A nanobody against an SRP54 helical bundle domain protein

The surface covered by the nanobody was made of two helical stretches and a short loop, with leucine and phenylalanine side chains lying among charged and polar ones. It belonged to a signal recognition particle SRP54 helical bundle domain-containing protein from unclassified Candidatus Omnitrophota. All structures and outcomes here came from a predictive model, not from measurement, and real binding may differ.

The target sequence, possibly one domain of the protein, was: MGEVTIDFLREKLKLFLRESEVEEVLNKVISSAGLAKKESYSGEEVGKIVEAMIAEGSFVEFVGRNIRARLLLEK

The starting nanobody was: QVQLVESGGGSVQPGESLRLSCQASGRDFIIAIMAWYRQAPGKQRELVARINYAGNTEYGDSAWGRFTISRDNTRNTVYLQMTSLNVEDTAVYYCNGLVLLLTPGYELRYYWGRGTQVTVSS

This is the structural model for those sequences.
Amino acid sequence: MGEVTIDFLREKLKLFLRESEVEEVLNKVISSAGLAKKESYSGEEVGKIVEAMIAEGSFVEFVGRNIRARLLLEK
Amino acid sequence: QVQLVESGGGSVQPGESLRLSCQASGRDFIIAIMAWYRQAPGKQRELVARINYAGNTEYGDSAWGRFTISRDNTRNTVYLQMTSLNVEDTAVYYCNGLVLLLTPGYELRYYWGRGTQVTVSS
């Protein structure tokens, strides 16, 4: 299972970001991944989003790396 | 791998203030969420306050605007400033952290401190 919802991504970002910044950052990384905003993303799409998070740097990078590690554990 | 240690507990009279501290120690971690819980004798453990890395706070009903949570990310320390204490605030106060472990693989884990006793009595 590599599929994740947009709410899952949102909740991960909320660990580190101000509530007011979460949607802005989420929109940025989804756009940078070349994707439309939707309710859920496939494992391949999530991989692109994670790459965009890692490229963003700072705490967004750490969120991306956490998500990538979880996807590897879930096969 | 990460240890949380509370301090600042003690005995005070009604109306007085205390400041609790919780310091995290270890290697290669970042604390996403810090929280204070409390447990009075014969009661369930309850949320007092929590704070995310960026400073967003949430308070439990028991705090009633009397308690303030804050954090110092450079010292990996969270504080609970308690004012206008009353007898019903007597409890063991526990620090809780949702911690991102940078090694080996960016895992999120919960850690608990051992607790610090706060006693409010005449």

Residues were numbered sequentially along each chain, not by an antibody scheme. The nanobody's CDR1 lay against the target's Leu15, Phe16, Phe59 and Phe62. CDR2 followed the target from Lys14 to Arg18, with a backbone-to-backbone hydrogen bond between the binder's Tyr53 and the target's Leu15, and CDR3 reached across to the target's Arg65 and Asn66. Each candidate was made by editing the incumbent, the best nanobody so far, and was compared with it.

The first candidate carried A32I/E107G. Ala32 in CDR1 had rested on the target's Phe16, while Glu107 in CDR3 had only grazed the target's Asn66. The pair was strongly disfavored by the calculation, which found no reliable binding arrangement. Crowding at position 32 or a loosened CDR3 could have been responsible.

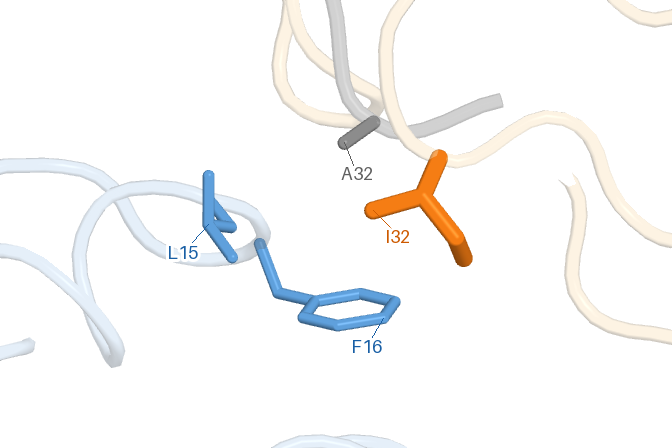
A32I is shown beside the target's Leu15 and Phe16, with the old side chain gray, the new one orange and target residues blue. Dashes in these pictures mark polar contacts in a single prediction; a bond that most other predictions lack is treated as absent in the text.

L98K altered a CDR3 leucine that lay against the target's Leu15. The score was essentially unchanged, and the incumbent stayed. Lysine kept the contact, probably through the hydrocarbon portion of its side chain, and the binder's Ala32 also met Leu15.

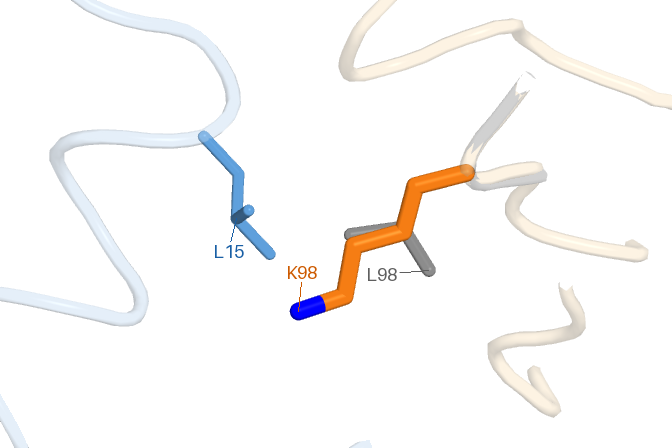
L98K is shown with the target's Leu15.

Leu108 in CDR3, which touched the target's Lys12, Leu15 and Asn66, was changed by L108F. This was neither a better nor a poorer predicted binder and was not kept. The ring gave up Lys12 and reached Phe16, apparently an even exchange.

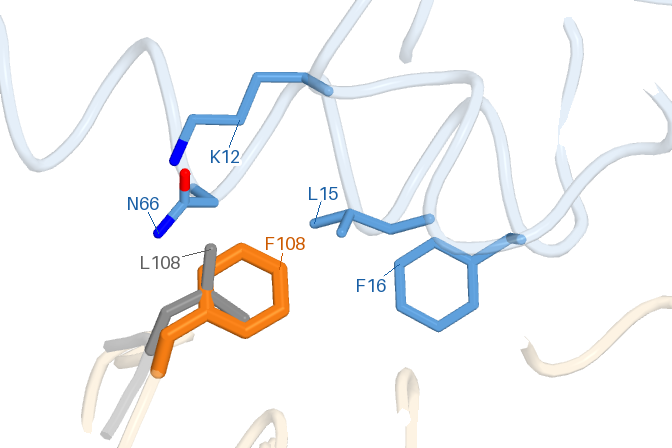
L108F is shown with the target's Lys12, Leu15, Phe16 and Asn66.

A32Y put an aromatic ring in place of the methyl group facing the target's Phe16. The modelled interface deteriorated severely, leaving no trustworthy placement of the nanobody. The likely explanation was that a space suited to alanine could not hold tyrosine.

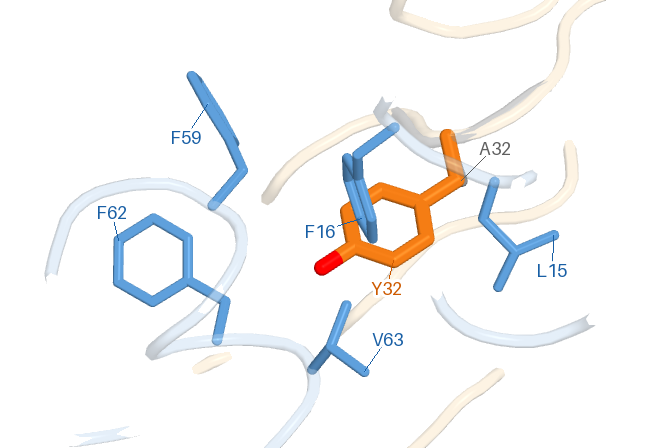
A32Y, overlaid on the incumbent's pose, is shown with the target's Leu15, Phe16, Phe59, Phe62 and Val63.

L108H returned to the leucine spanning the target's Lys12, Leu15 and Asn66. The candidate was inferior by the score. Histidine touched Phe16 and Asn66 but, unlike leucine or phenylalanine, missed Leu15, suggesting that a polar ring was a poorer partner for this nonpolar patch.

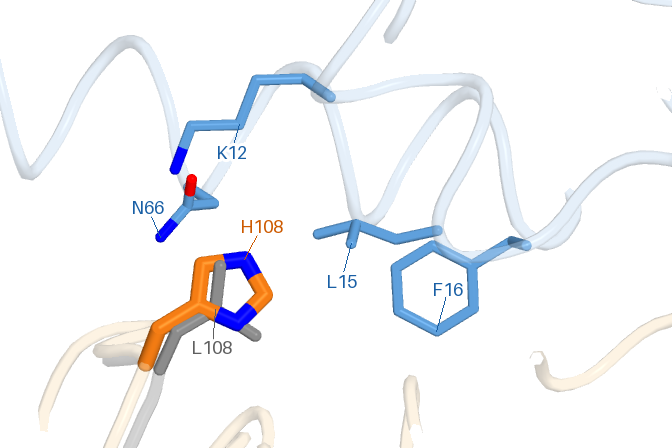
L108H is shown with the target's Lys12, Leu15, Phe16 and Asn66.

G105L added a side chain to a CDR3 glycine that had scarcely met the target's Ala69. The calculation favored it, and it became the incumbent. Leucine brushed the target's Asn66, Ala69 and Leu73. Such light contacts explained little, though replacing a flexible glycine may also have steadied the loop.

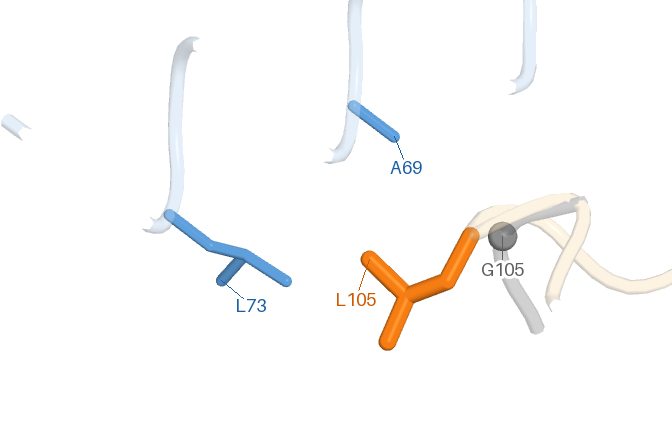
G105L is shown with the target's Ala69 and Leu73.

In I33L/L100P, the edits fell on Ile33 in CDR1, which touched the target's Leu15, and Leu100 in CDR3, which lay on the target's Phe16 and Phe62. The result was a poorer predicted binder. Both new residues kept those partners, but the binder's Ile30 lost Phe62 and its Leu108 moved from Asn66 to Phe62. Proline may have reshaped CDR3, although the edits could not be judged separately.

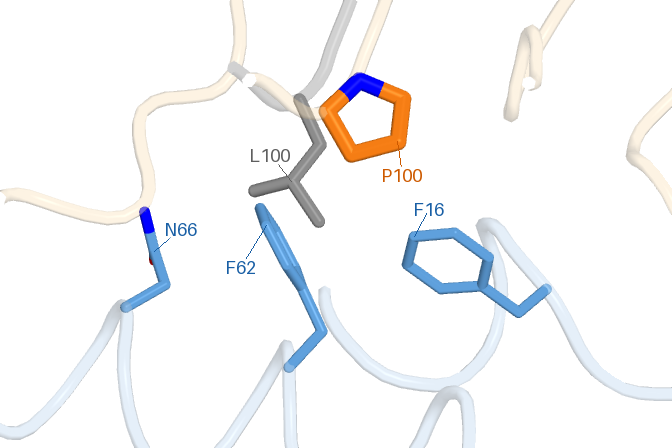
L100P is shown with the target's Phe16, Phe62 and Asn66.

N56D introduced a negative charge in CDR2, where asparagine had lain against the target's Arg18 and Glu19. The modelled interface improved, and the edit joined G105L in the incumbent. Aspartate formed a salt bridge with Arg18 and a hydrogen bond to the backbone of Glu19, while the binder's Ala54 gained a backbone hydrogen bond to Arg18. Pairing the charges probably anchored CDR2 on the target's loop.

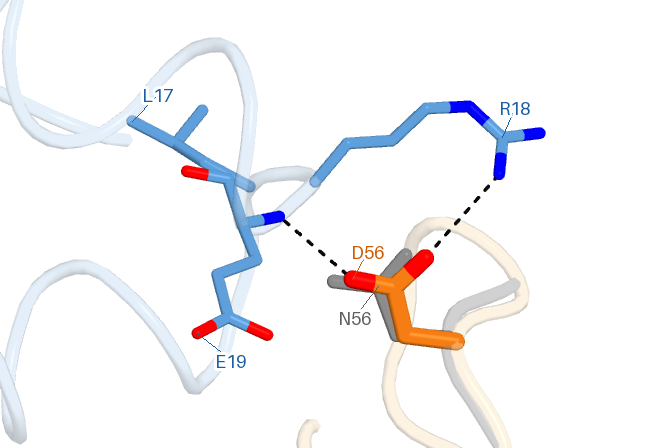
N56D is shown with the target's Leu17, Arg18 and Glu19.

A32M/L108T changed the alanine on the target's Phe16 and the leucine then touching the target's Leu15 and Asn66. Together they were expected to hurt badly, and no dependable complex emerged. Methionine fitted the idea of crowding at position 32, but the shorter, more polar threonine may have contributed.

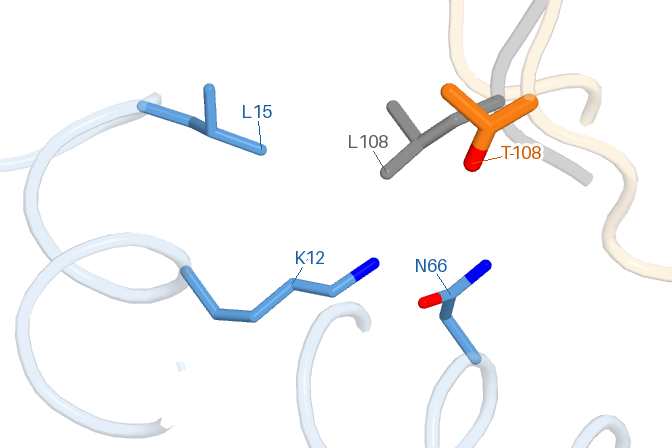
L108T, overlaid on the incumbent's pose, is shown with the target's Lys12, Leu15 and Asn66.

Tyr106 in CDR3 lay across the target's Phe62, Arg65 and Asn66 and made a backbone hydrogen bond to Asn66. Its replacement in Y106N was disfavored by the calculation. Asparagine preserved the hydrogen bond and the contacts with Arg65 and Asn66 but missed Phe62, suggesting that the broad ring supplied useful packing.

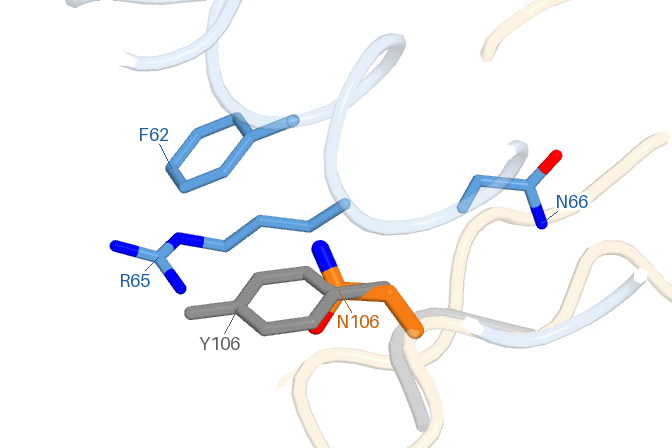
Y106N is shown with the target's Phe62, Arg65 and Asn66.

I30V shortened the CDR1 isoleucine resting on the target's Phe59 and Phe62. By the score it was about level with the incumbent, which was retained. Valine touched Phe16 and Phe59 instead, and the binder's Tyr106 also lost Phe62. This aromatic patch seemed to accept either branched hydrophobic residue.

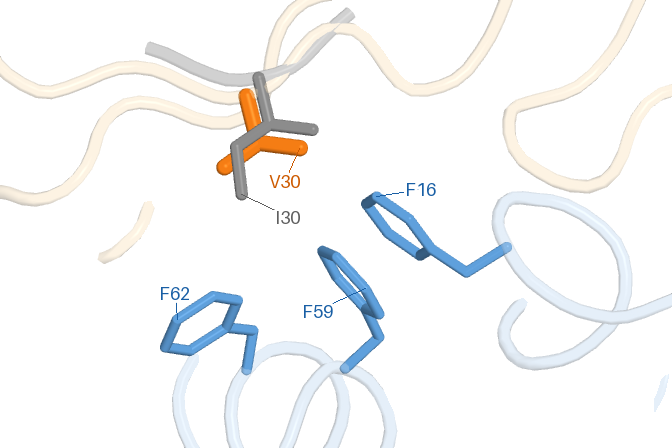
I30V is shown with the target's Phe16, Phe59 and Phe62.

A32I was then made alone, again replacing the alanine against the target's Phe16. It was far inferior by the score, and the model could not place the nanobody with confidence. The edit therefore needed no help from E107G to upset the prediction. Every larger residue tried here had accompanied the same failure, which pointed to a tight steric limit.

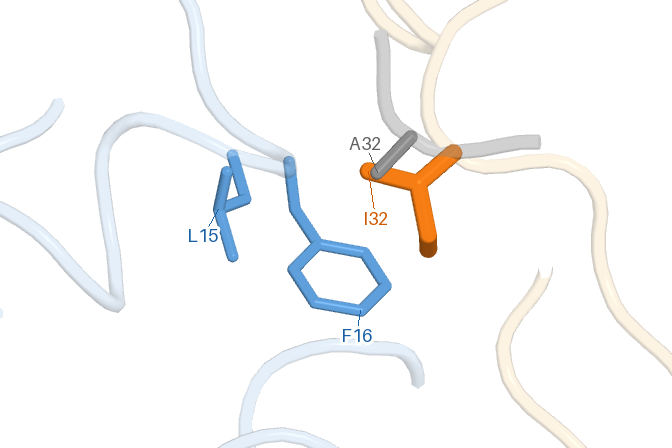
A32I is shown with the target's Leu15 and Phe16.

Y106D put an acid in place of the tyrosine covering the target's Phe62, Arg65 and Asn66. This candidate was a much poorer predicted binder. The backbone hydrogen bond to Asn66 survived, but packing shrank to Arg65, with no salt bridge. Aspartate probably lost the ring's coverage and added the cost of partly burying an unpaired charge.

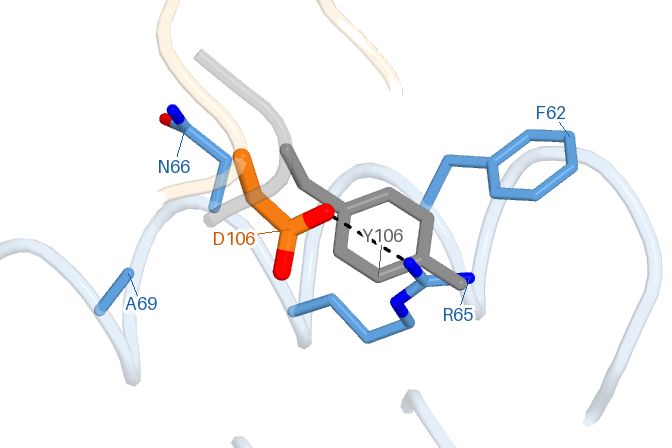
Y106D is shown with the target's Phe62, Arg65, Asn66 and Ala69.

N52R/D56N involved two CDR2 residues: Asn52, hydrogen-bonded to the target's backbone at Lys14 and Leu17, and Asp56, paired with the target's Arg18. The calculation showed no clear preference, so the incumbent stood. Yet both new residues only skimmed the target, and the salt bridge vanished along with the hydrogen bonds from binder positions 52, 53, 54 and 56. At the target's Leu15, the binder's Ala32 gained contact and Leu98 lost it. The contacts did not explain why so much loss cost so little.

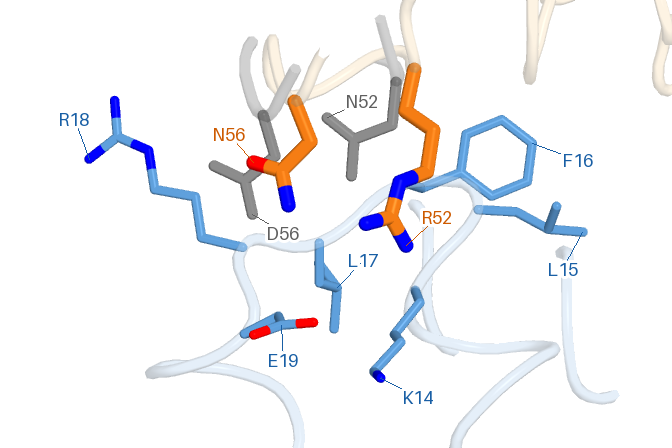
N52R/D56N is shown with the target's Lys14, Leu15, Leu17, Arg18 and Glu19.

I33Y/L105G enlarged the residue on the target's Leu15 and removed the leucine that lightly touched the target's Arg65, Asn66 and Ala69. The modelled interface deteriorated sharply. Tyrosine still met Leu15, glycine only grazed Ala69, and the binder's Leu102 lost the target's Phe62. Undoing G105L plausibly accounted for part of the decline, and the bulk of tyrosine may have added to it.

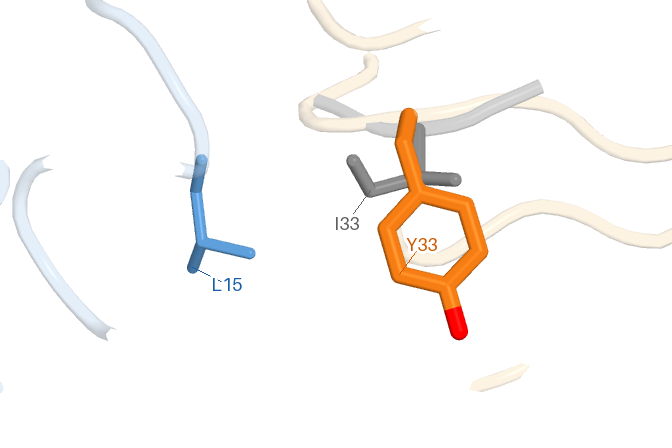
I33Y is shown with the target's Leu15.

Y106V/L108Y replaced the tyrosine on the target's Phe62, Arg65 and Asn66 and the leucine on its Leu15 and Asn66. The combination was expected to hurt. Valine kept the backbone hydrogen bond but missed Phe62, while the new tyrosine added Phe16 and the binder's Asn52 gained Leu15. The result resembled that of Y106N, though neither edit was isolated.

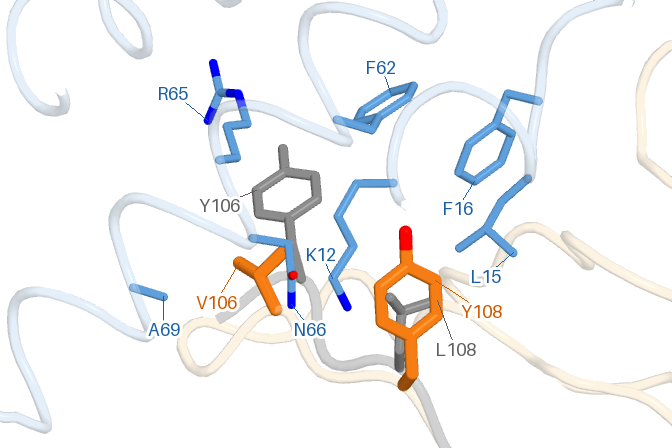
Y106V/L108Y is shown with the target's Lys12, Leu15, Phe16, Phe62, Arg65 and Asn66.

A54T changed a CDR2 alanine that sat against the target's Leu17 and Arg18, with a backbone hydrogen bond to the latter. It proved inferior by the score. Threonine kept these contacts, but its neighbors suffered: Asn52 lost its hydrogen bond to the target's Leu17, Tyr53 its bond to Leu15, and Asp56 its packing on Arg18. The branched side chain probably nudged CDR2 out of position.

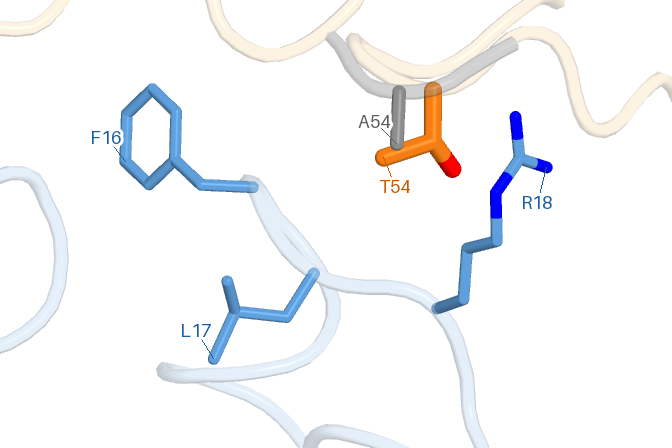
A54T is shown with the target's Phe16, Leu17 and Arg18.

I31P/I33V lay within CDR1, where Ile31 had no consistent contact with the target and Ile33 touched the target's Leu15. This was a better predicted binder and became the incumbent. Proline likewise made no lasting contact and valine stayed on Leu15, so the contacts did not explain the gain. A stiffer loop or an easier fit was possible, but neither edit could be credited alone.

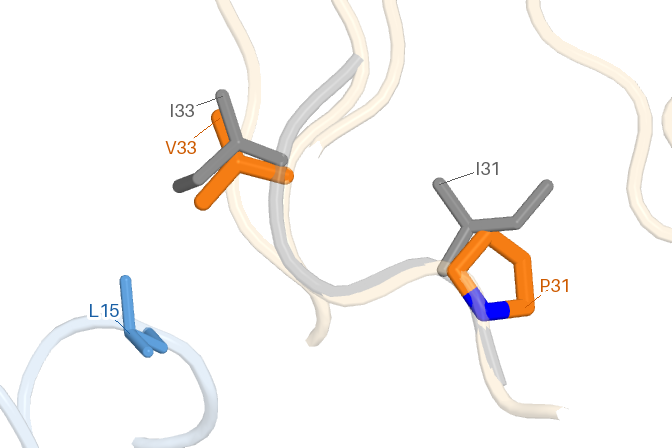
I31P/I33V is shown with the target's Leu15.

The best design overall carried I31P/I33V/N56D/G105L. It was far superior to the starting nanobody by the score, and its interface was modelled with confidence.

Its sequence was: QVQLVESGGGSVQPGESLRLSCQASGRDFIPAVMAWYRQAPGKQRELVARINYAGDTEYGDSAWGRFTISRDNTRNTVYLQMTSLNVEDTAVYYCNGLVLLLTPLYELRYYWGRGTQVTVSS

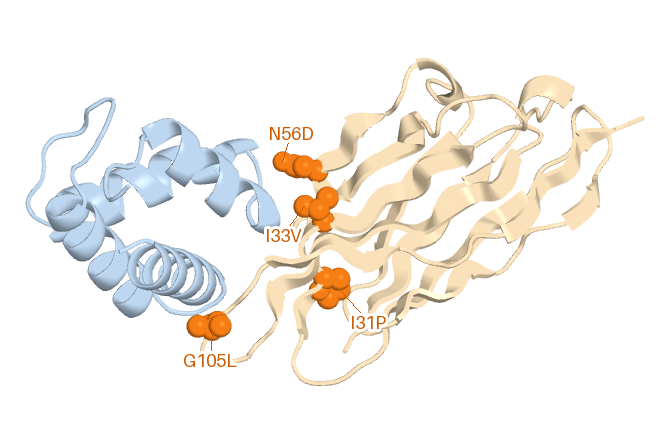
The whole final complex is shown with the target pale blue, the binder pale orange and the side chains that differ from the start as orange spheres.

Taken together, the predictions favored nonpolar coverage of the target's Leu15, Phe16, Phe59 and Phe62. In the final binder this came from Ile30, Ala32, Val33, Tyr53, Leu98, Leu100, Leu102 and Leu108. Valine at 30, lysine at 98 and phenylalanine at 108 were each tolerated. Along the target's Arg65 and Asn66, tyrosine at 106 was preferred to every smaller residue tried, even though its contact with Phe62 was absent from the final model, and leucine was preferred to glycine at 105.

At the target's loop, the predictions favored a small Ala54 and an acidic Asp56 facing Arg18, despite the like charge of the target's nearby Glu19. Asn52 and Tyr53 supplied hydrogen bonds to the target's backbone, although one candidate lost this polar network at little computed cost. The edits to avoid, by the calculation, were above all a larger residue at 32 or aspartate at 106, followed by asparagine at 106, threonine at 54 and histidine at 108.